User: The target is a bacterial YlbF family regulator, with this sequence: MYEKDDILAEAERLSERIKSLDTVKEYLKVESQIHHNENLEQRMKELKKNQKQSVNLQNYGKTHALQASEEKIQDIEEDINILPIVEEFRESQAEANDLLQMMIHTMSDRLNKHQE
The starting minibinder is: MIDEDDEDLEEVEEAIEKVVEMLEERKEDPKIPYIIAEVEYKILTVLGSEYFGSEALEKMKKLYKEFEESQ

Modelled complex:
């Protein structure tokens, strides 16, 4: 008879094996790299600056300047979205998440646990 | 087709089968739904972010949320 602690220890071993899968390793690698990306950090600083400016311009009713600030914000967002590391992050996250969800569904199906 | 090494996936599937076997042995235990939830939680925290500490994912979500709220 397995105790709860034995079951949780086996779940921990399963988690360690999942971490060794290439899909999960790629996500963890990209996650680590994104914390050190200076280009993304600079773009996020510009975004915050322009967001604050837009709030001020809206408060003072400066309609033309507000429109220009919001266009700049959209340009910065587009620049962020095209960064290779951001695209890699989104792709690797989606693949890793899909893999984990598949494992959860497999386990649930075998236990007659059908949650959508 | 799965991009993973077939042998690595077999090891993961065998580990899943072991966990299922252990859980099925206790299926009459009134606490079994909570034990299952804890097992699922350990699996889902492998990436960390949605459950406890994928800082890159949370940083990305936080940055985009800050933008949306500033609208």
């Amino acid at each position: 008879m397995y105790e709860k602690d034995d079951i949780l220890a086996e779940a921990e071993r399963l988690s360690e094996r999942i971490k060794s899968l290439d899909t999960v390793k790629e996500y963890l690698k990209v996650e680590s790299q994104i914390h050190h990306n200076e280009n993304l950090e600079q773009r996020m600083k510009e975004l915050k600056k322009n967001q604050k400016q837009s709030v001020n311009l809206q408060n003072y009713g400066k309609t033309h300047a507000l429109q220009a600030s919001e266009e700049k914000i959209q340009d910065i967002e587009e620049d962020i979205n095209i960064l290779p590391i951001v695209e890699e992050f989104r792709e690797s996250q989606a693949e890793a998440n899909d893999l984990l969800q598949m494992m959860i569904h497999t386990m649930s199906d075998r236990l007659n646990k059908h949650q959508e | 087709m799965i991009d993973e090494d077939d042998e690595d996936l077999e090891e993961v599937e065998e580990a899943i089968e072991k966990v299922v076997e252990m859980l099925e042995e206790r299926k009459e235990d009134p606490k079994i739904p909570y034990i299952i939830a804890e097992v699922e939680y350990k699996i889902l925290t492998v990436l960390g972010s949605e459950y406890f500490g994928s800082e890159a994912l949370e940083k990305m979500k936080k940055l985009y949320k800050e933008f949306e709220e500033s609208q």

Advisor: All structures and binding effects here are computed predictions, with no experimental measurement behind them.

User: After Ile36→Val in the binder's second helix, how well does it bind?

Advisor: Probably about as well as before. Ile36 rests against target Leu111, which the shorter valine only grazes. The pose shifts, and binder Glu4 loses hydrogen bonds to the target backbone. The parent sequence keeps Ile36.

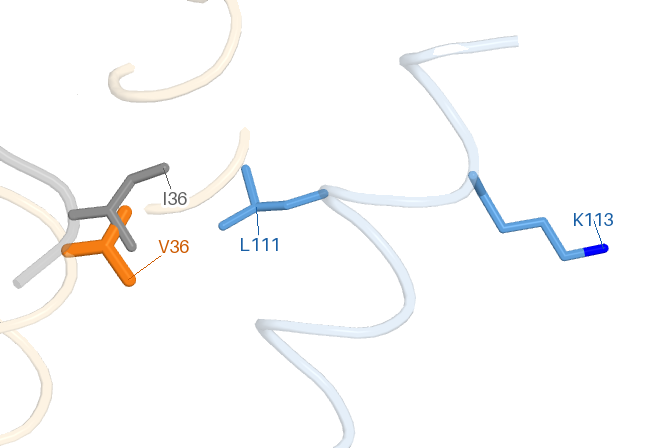
Ile36→Val beside target Leu111 and Lys113, with the old side chain gray, the new one orange and target residues blue. These views use one predicted model apiece and draw its polar contacts as dashes; the text counts only contacts that most of the models share.

User: Any binding penalty from Ser54→Lys?

Advisor: None predicted, and no bonus either. Neither residue makes a lasting target contact from this binder loop. The pose moves, and binder Met60 leaves target Val86 and Phe89. Ser54 stays.

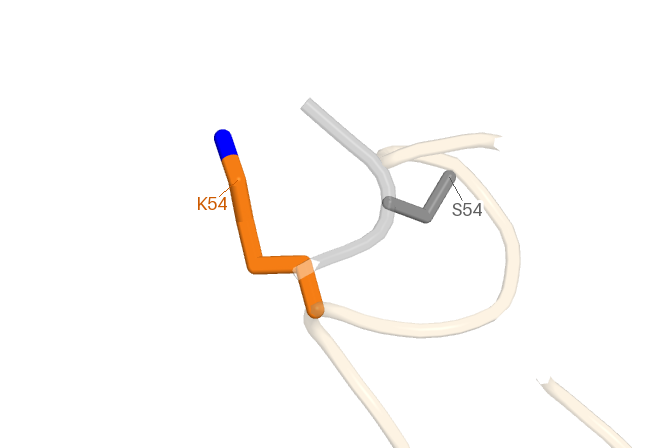
Ser54→Lys, with the old binder overlaid on the new pose.

User: Does Glu55→Thr favour binding or disfavour it?

Advisor: Neither, the prediction suggests. In the binder's third helix, glutamate has no stable partner on the target and threonine just brushes target Gln93, so little seems at stake. Glu55 stays.

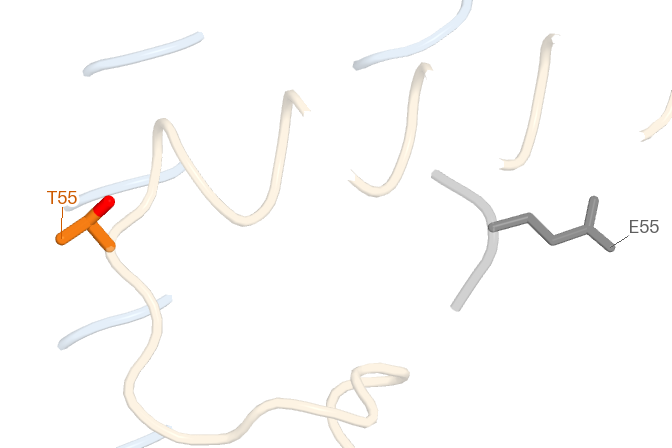
Glu55→Thr, with the old binder superimposed on the new pose.

User: How would you rate Glu25→Met: helps, hurts, or neutral?

Advisor: Neutral, as modelled. Glu25, in the binder's first helix, lies against target Tyr2 and hydrogen-bonds to its backbone. Methionine keeps neither contact, suggesting both are dispensable. The change is dropped.

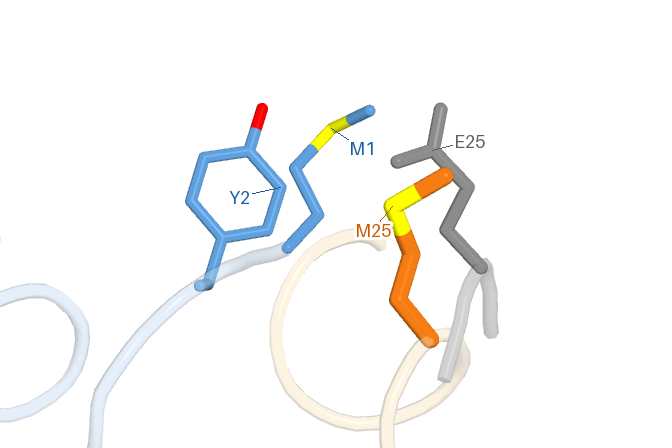
Glu25→Met near target Met1 and Tyr2.

User: Up, down, or flat: how does the Glu4→Lys variant affect binding?

Advisor: Flat, by prediction. Near the start of the binder, Glu4 touches target Leu21 and hydrogen-bonds with Asp22 and Thr23, but sits close to Asp22's negative charge. Lysine forms no lasting contact, and the pose shifts. Relief from repulsion may offset the lost bonds. Glu4 stays.

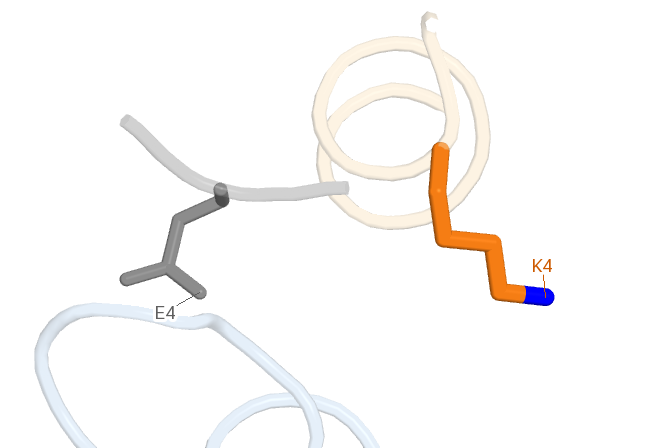
Glu4→Lys, with the old binder laid over the new pose.

User: Tell me whether Met60→Gln affects how the binder binds the target.

Advisor: It seems to: predicted binding improves. Met60, in the third helix, nestles against target Ile34, Val86 and Phe89, whereas the polar glutamine has no steady target contact. In the shifted pose, binder Leu44 reaches target Leu100, the backbone of binder Gly48 hydrogen-bonds to target Tyr27, and binder Ser49 meets target Phe89. The gain plausibly comes from this reseating of the second helix and the loop after it. This variant becomes the parent sequence.

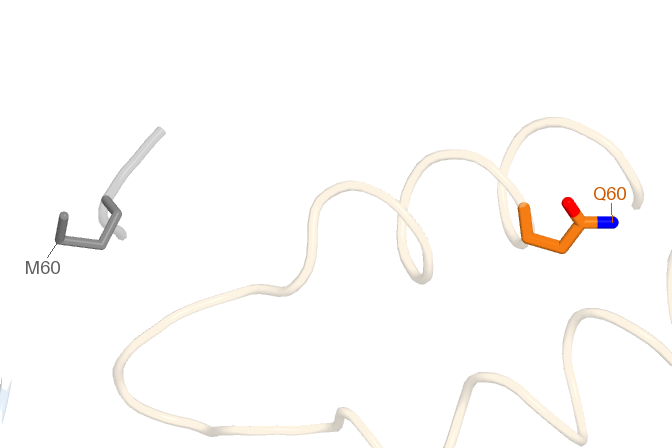
Met60→Gln, with the old binder overlaid on the new pose.

User: With Lys42→Pro, how well does the binder bind?

Advisor: Probably less well than before. Lys42, in the second helix, touches target Ala11, and its backbone hydrogen-bonds to target Ser15. Proline keeps both contacts and adds target Glu12, but binder Ile35 and Glu38 lose target Ile7 and Leu8, respectively. Proline lacks the amide hydrogen a helix relies on, so it may distort this stretch. Lys42 stays.

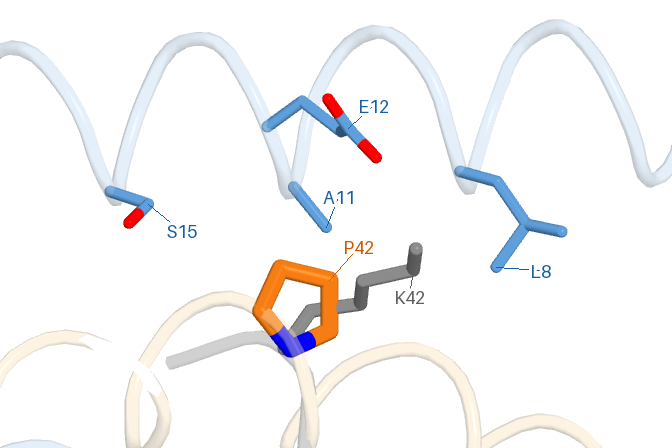
Lys42→Pro among target Leu8, Ala11, Glu12 and Ser15.

User: Is there a binding penalty for Glu17→Asp?

Advisor: None is expected, nor any bonus. Both acids form a salt bridge from the first helix to target Arg110, so the shorter one apparently reaches well enough. Glu17 stays.

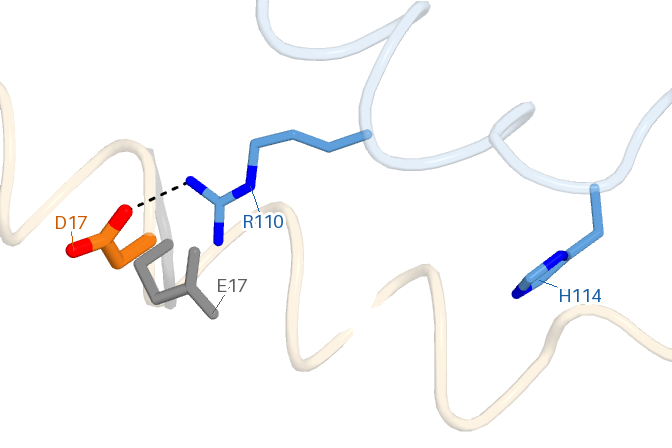
Glu17→Asp near target Arg110 and His114.

User: Is binding favoured or disfavoured by Glu38→Ala?

Advisor: Neither, as computed. From the second helix, Glu38 forms a salt bridge with target Lys4 and leans on target Leu8. Alanine gives up the bridge and only skims Leu8, while binder Ile43 gains target Leu100. The bridge looks expendable, but the change is not kept.

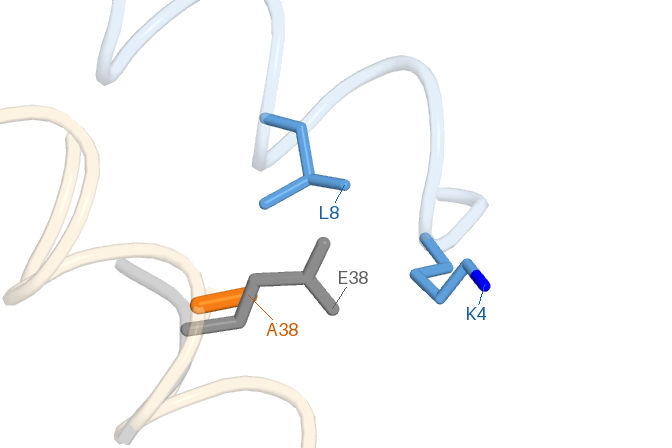
Glu38→Ala beside target Lys4 and Leu8.

User: Does Ala15→Ile help, hurt, or make no difference?

Advisor: It makes no clear predicted difference. Ala15, in the first helix, touches target Leu14 and Arg17, and isoleucine adds Glu10 and Arg13. Those new neighbours are charged and may offer a hydrophobic side chain little reward. Ala15 stays.

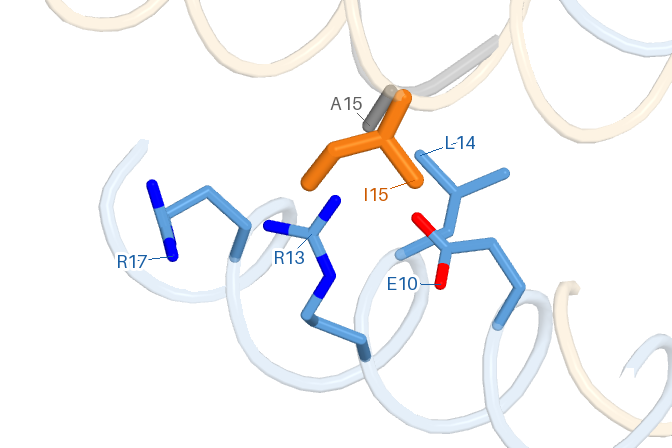
Ala15→Ile among target Glu10, Arg13, Leu14 and Arg17.

User: Does the Glu40→Phe variant send binding up or down, or leave it flat?

Advisor: Flat, in the model. Glu40, in the second helix, lies against target Ile104, and phenylalanine covers Met107 too. A ring would seem to suit this hydrophobic surface, so the contacts do not explain the lack of gain. Glu40 stays.

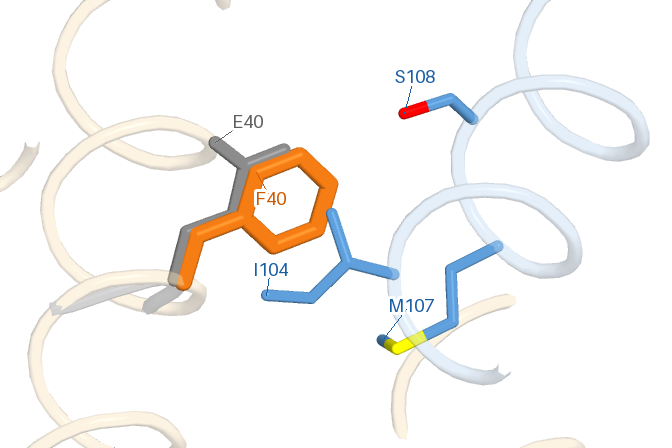
Glu40→Phe near target Ile104, Met107 and Ser108.

User: Does Glu25→Ala affect binding?

Advisor: It isn't predicted to. Alanine still touches target Tyr2 but cannot make glutamate's hydrogen bond to its backbone. As with methionine, that bond seems unnecessary. The parent sequence is unchanged.

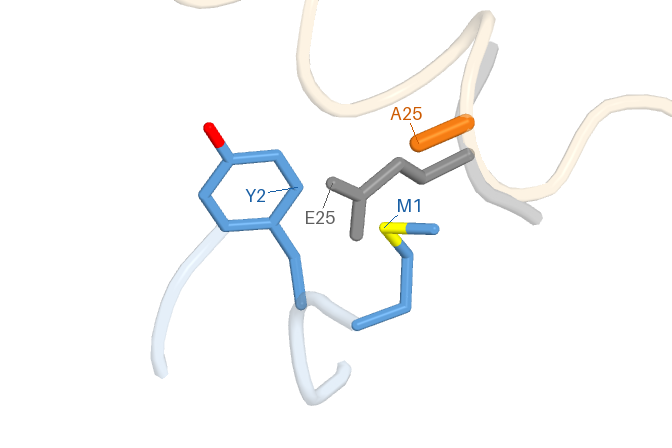
Glu25→Ala beside target Met1 and Tyr2.

User: How well does the binder bind after Glu11→Gln?

Advisor: Probably much as before. Both side chains only graze target Arg17 from the first helix, so removing the charge likely costs little. Glu11 stays.

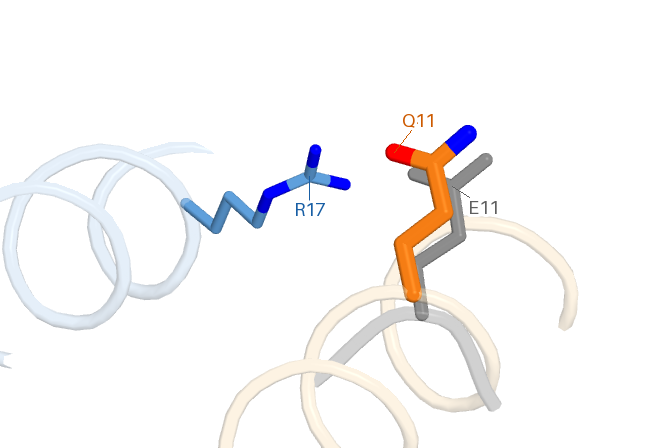
Glu11→Gln beside target Arg17.

User: Any penalty from Glu25→Tyr?

Advisor: No penalty is predicted, and no bonus. Tyrosine lies against target Tyr2 but loses the hydrogen bond to its backbone. Methionine, alanine and tyrosine all fare like glutamate, suggesting a tolerant position. Glu25 stays.

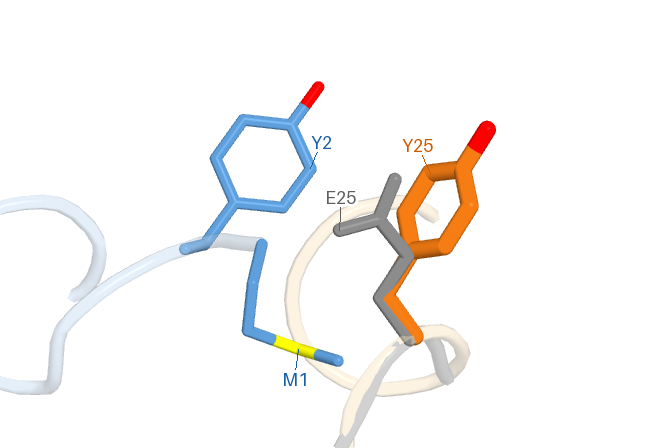
Glu25→Tyr near target Met1 and Tyr2.

User: Does Glu38→Gly favour binding or disfavour it?

Advisor: It favours it, according to the prediction. Glycine loses the salt bridge to target Lys4 and hardly reaches Leu8. Binder Val19 gains target Met107 and binder Ile43 gains target Leu100, while binder Lys42 loses its backbone hydrogen bond to target Ser15.

Alanine also removed the bridge and brought Ile43 to Leu100 without benefit, so the contacts do not fully explain this. Glycine usually destabilises helices, but here its flexibility or tiny size may let the helix settle better. Gly38 joins Gln60 in the parent sequence.

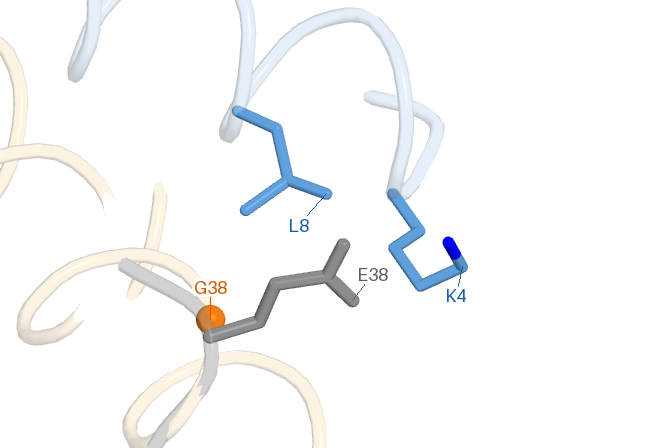
Glu38→Gly beside target Lys4 and Leu8.

User: Would you rate Asp8→Ala as helpful, harmful, or neutral?

Advisor: Neutral, in the prediction. Asp8, early in the first helix, skims target Ser20 and Leu21. Alanine sits more firmly against Ser20, perhaps too small a contact to matter. Asp8 stays.

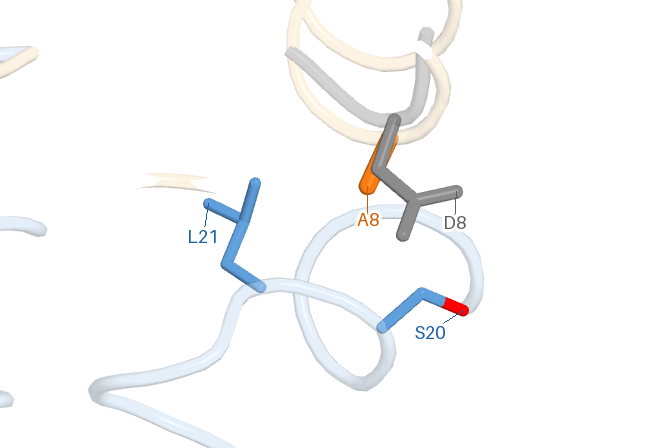
Asp8→Ala near target Ser20 and Leu21.

User: Up, down, or flat for the Leu47→Ile variant?

Advisor: Predicted binding is flat. At the end of the second helix, both isomers fit against target Tyr27, Ala96, Asn97 and Leu100, with a backbone hydrogen bond to Tyr27. Isoleucine adds another to target Gln93, while binder Ser49 loses target Glu31. The site seems to accept either shape, and Leu47 stays.

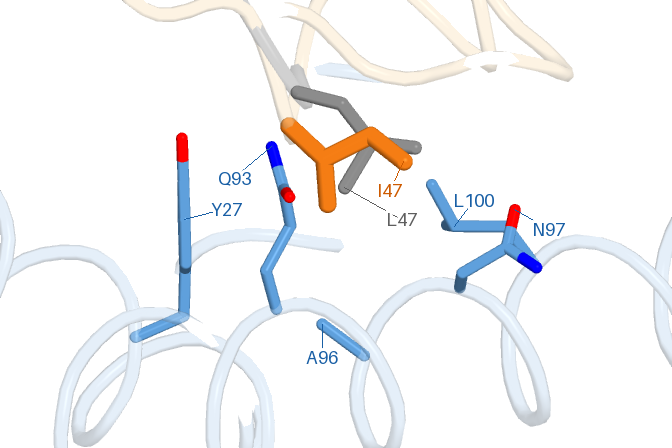
Leu47→Ile among target Tyr27, Gln93, Ala96, Asn97 and Leu100.

User: Which design is best overall?

Advisor: The one carrying Met60→Gln and Glu38→Gly. It is predicted to bind far better than the starting design, with a confidently modelled interface. Its sequence is: MIDEDDEDLEEVEEAIEKVVEMLEERKEDPKIPYIIAGVEYKILTVLGSEYFGSEALEKQKKLYKEFEESQ

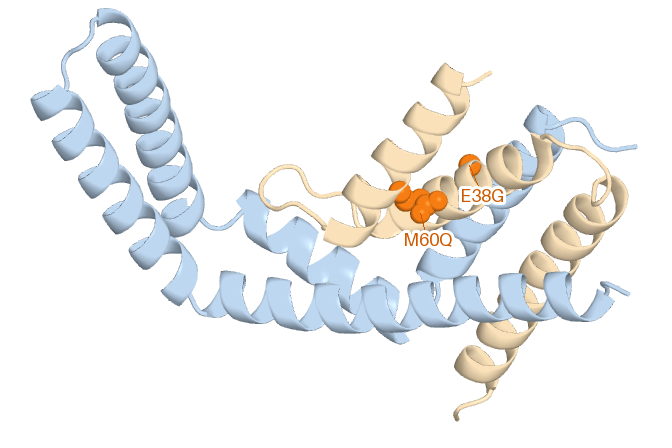
The final complex, with the target pale blue, the binder pale orange and side chains that differ from the start as orange spheres.

User: What does this target want from a binder?

Advisor: The predictions favour hydrophobic side chains along two helices and a loop, though most of these positions are not varied here. In the binder's first helix, Val12, Ile16, Val19, Val20, Met22 and Leu23 cover target Ile7, Leu14, Ile18, Leu21, Met103, Met107 and Leu111. In the second, Ile43 and Leu44 meet target Leu100 and Ile104, while leucine or isoleucine at 47 fits against target Tyr27. In the loop, aromatic Tyr51 and Phe52 share target Ile34, with Phe52 also reaching Val86 and Phe89, the patch Met60 originally occupies.

Polar contacts complete the modelled interface: binder Glu13 pairs with target Arg110, binder Lys42 with target Glu12, and the binder backbone at 47 and 48 with target Tyr27.

The predictions prefer glutamine to methionine at binder position 60, and glycine to glutamate or alanine at 38. Position 25 tolerates varied side chains, and added hydrophobic bulk at 15 or 40 brings no expected gain. The change they warn against is proline at 42, within a helix that carries much of the interface.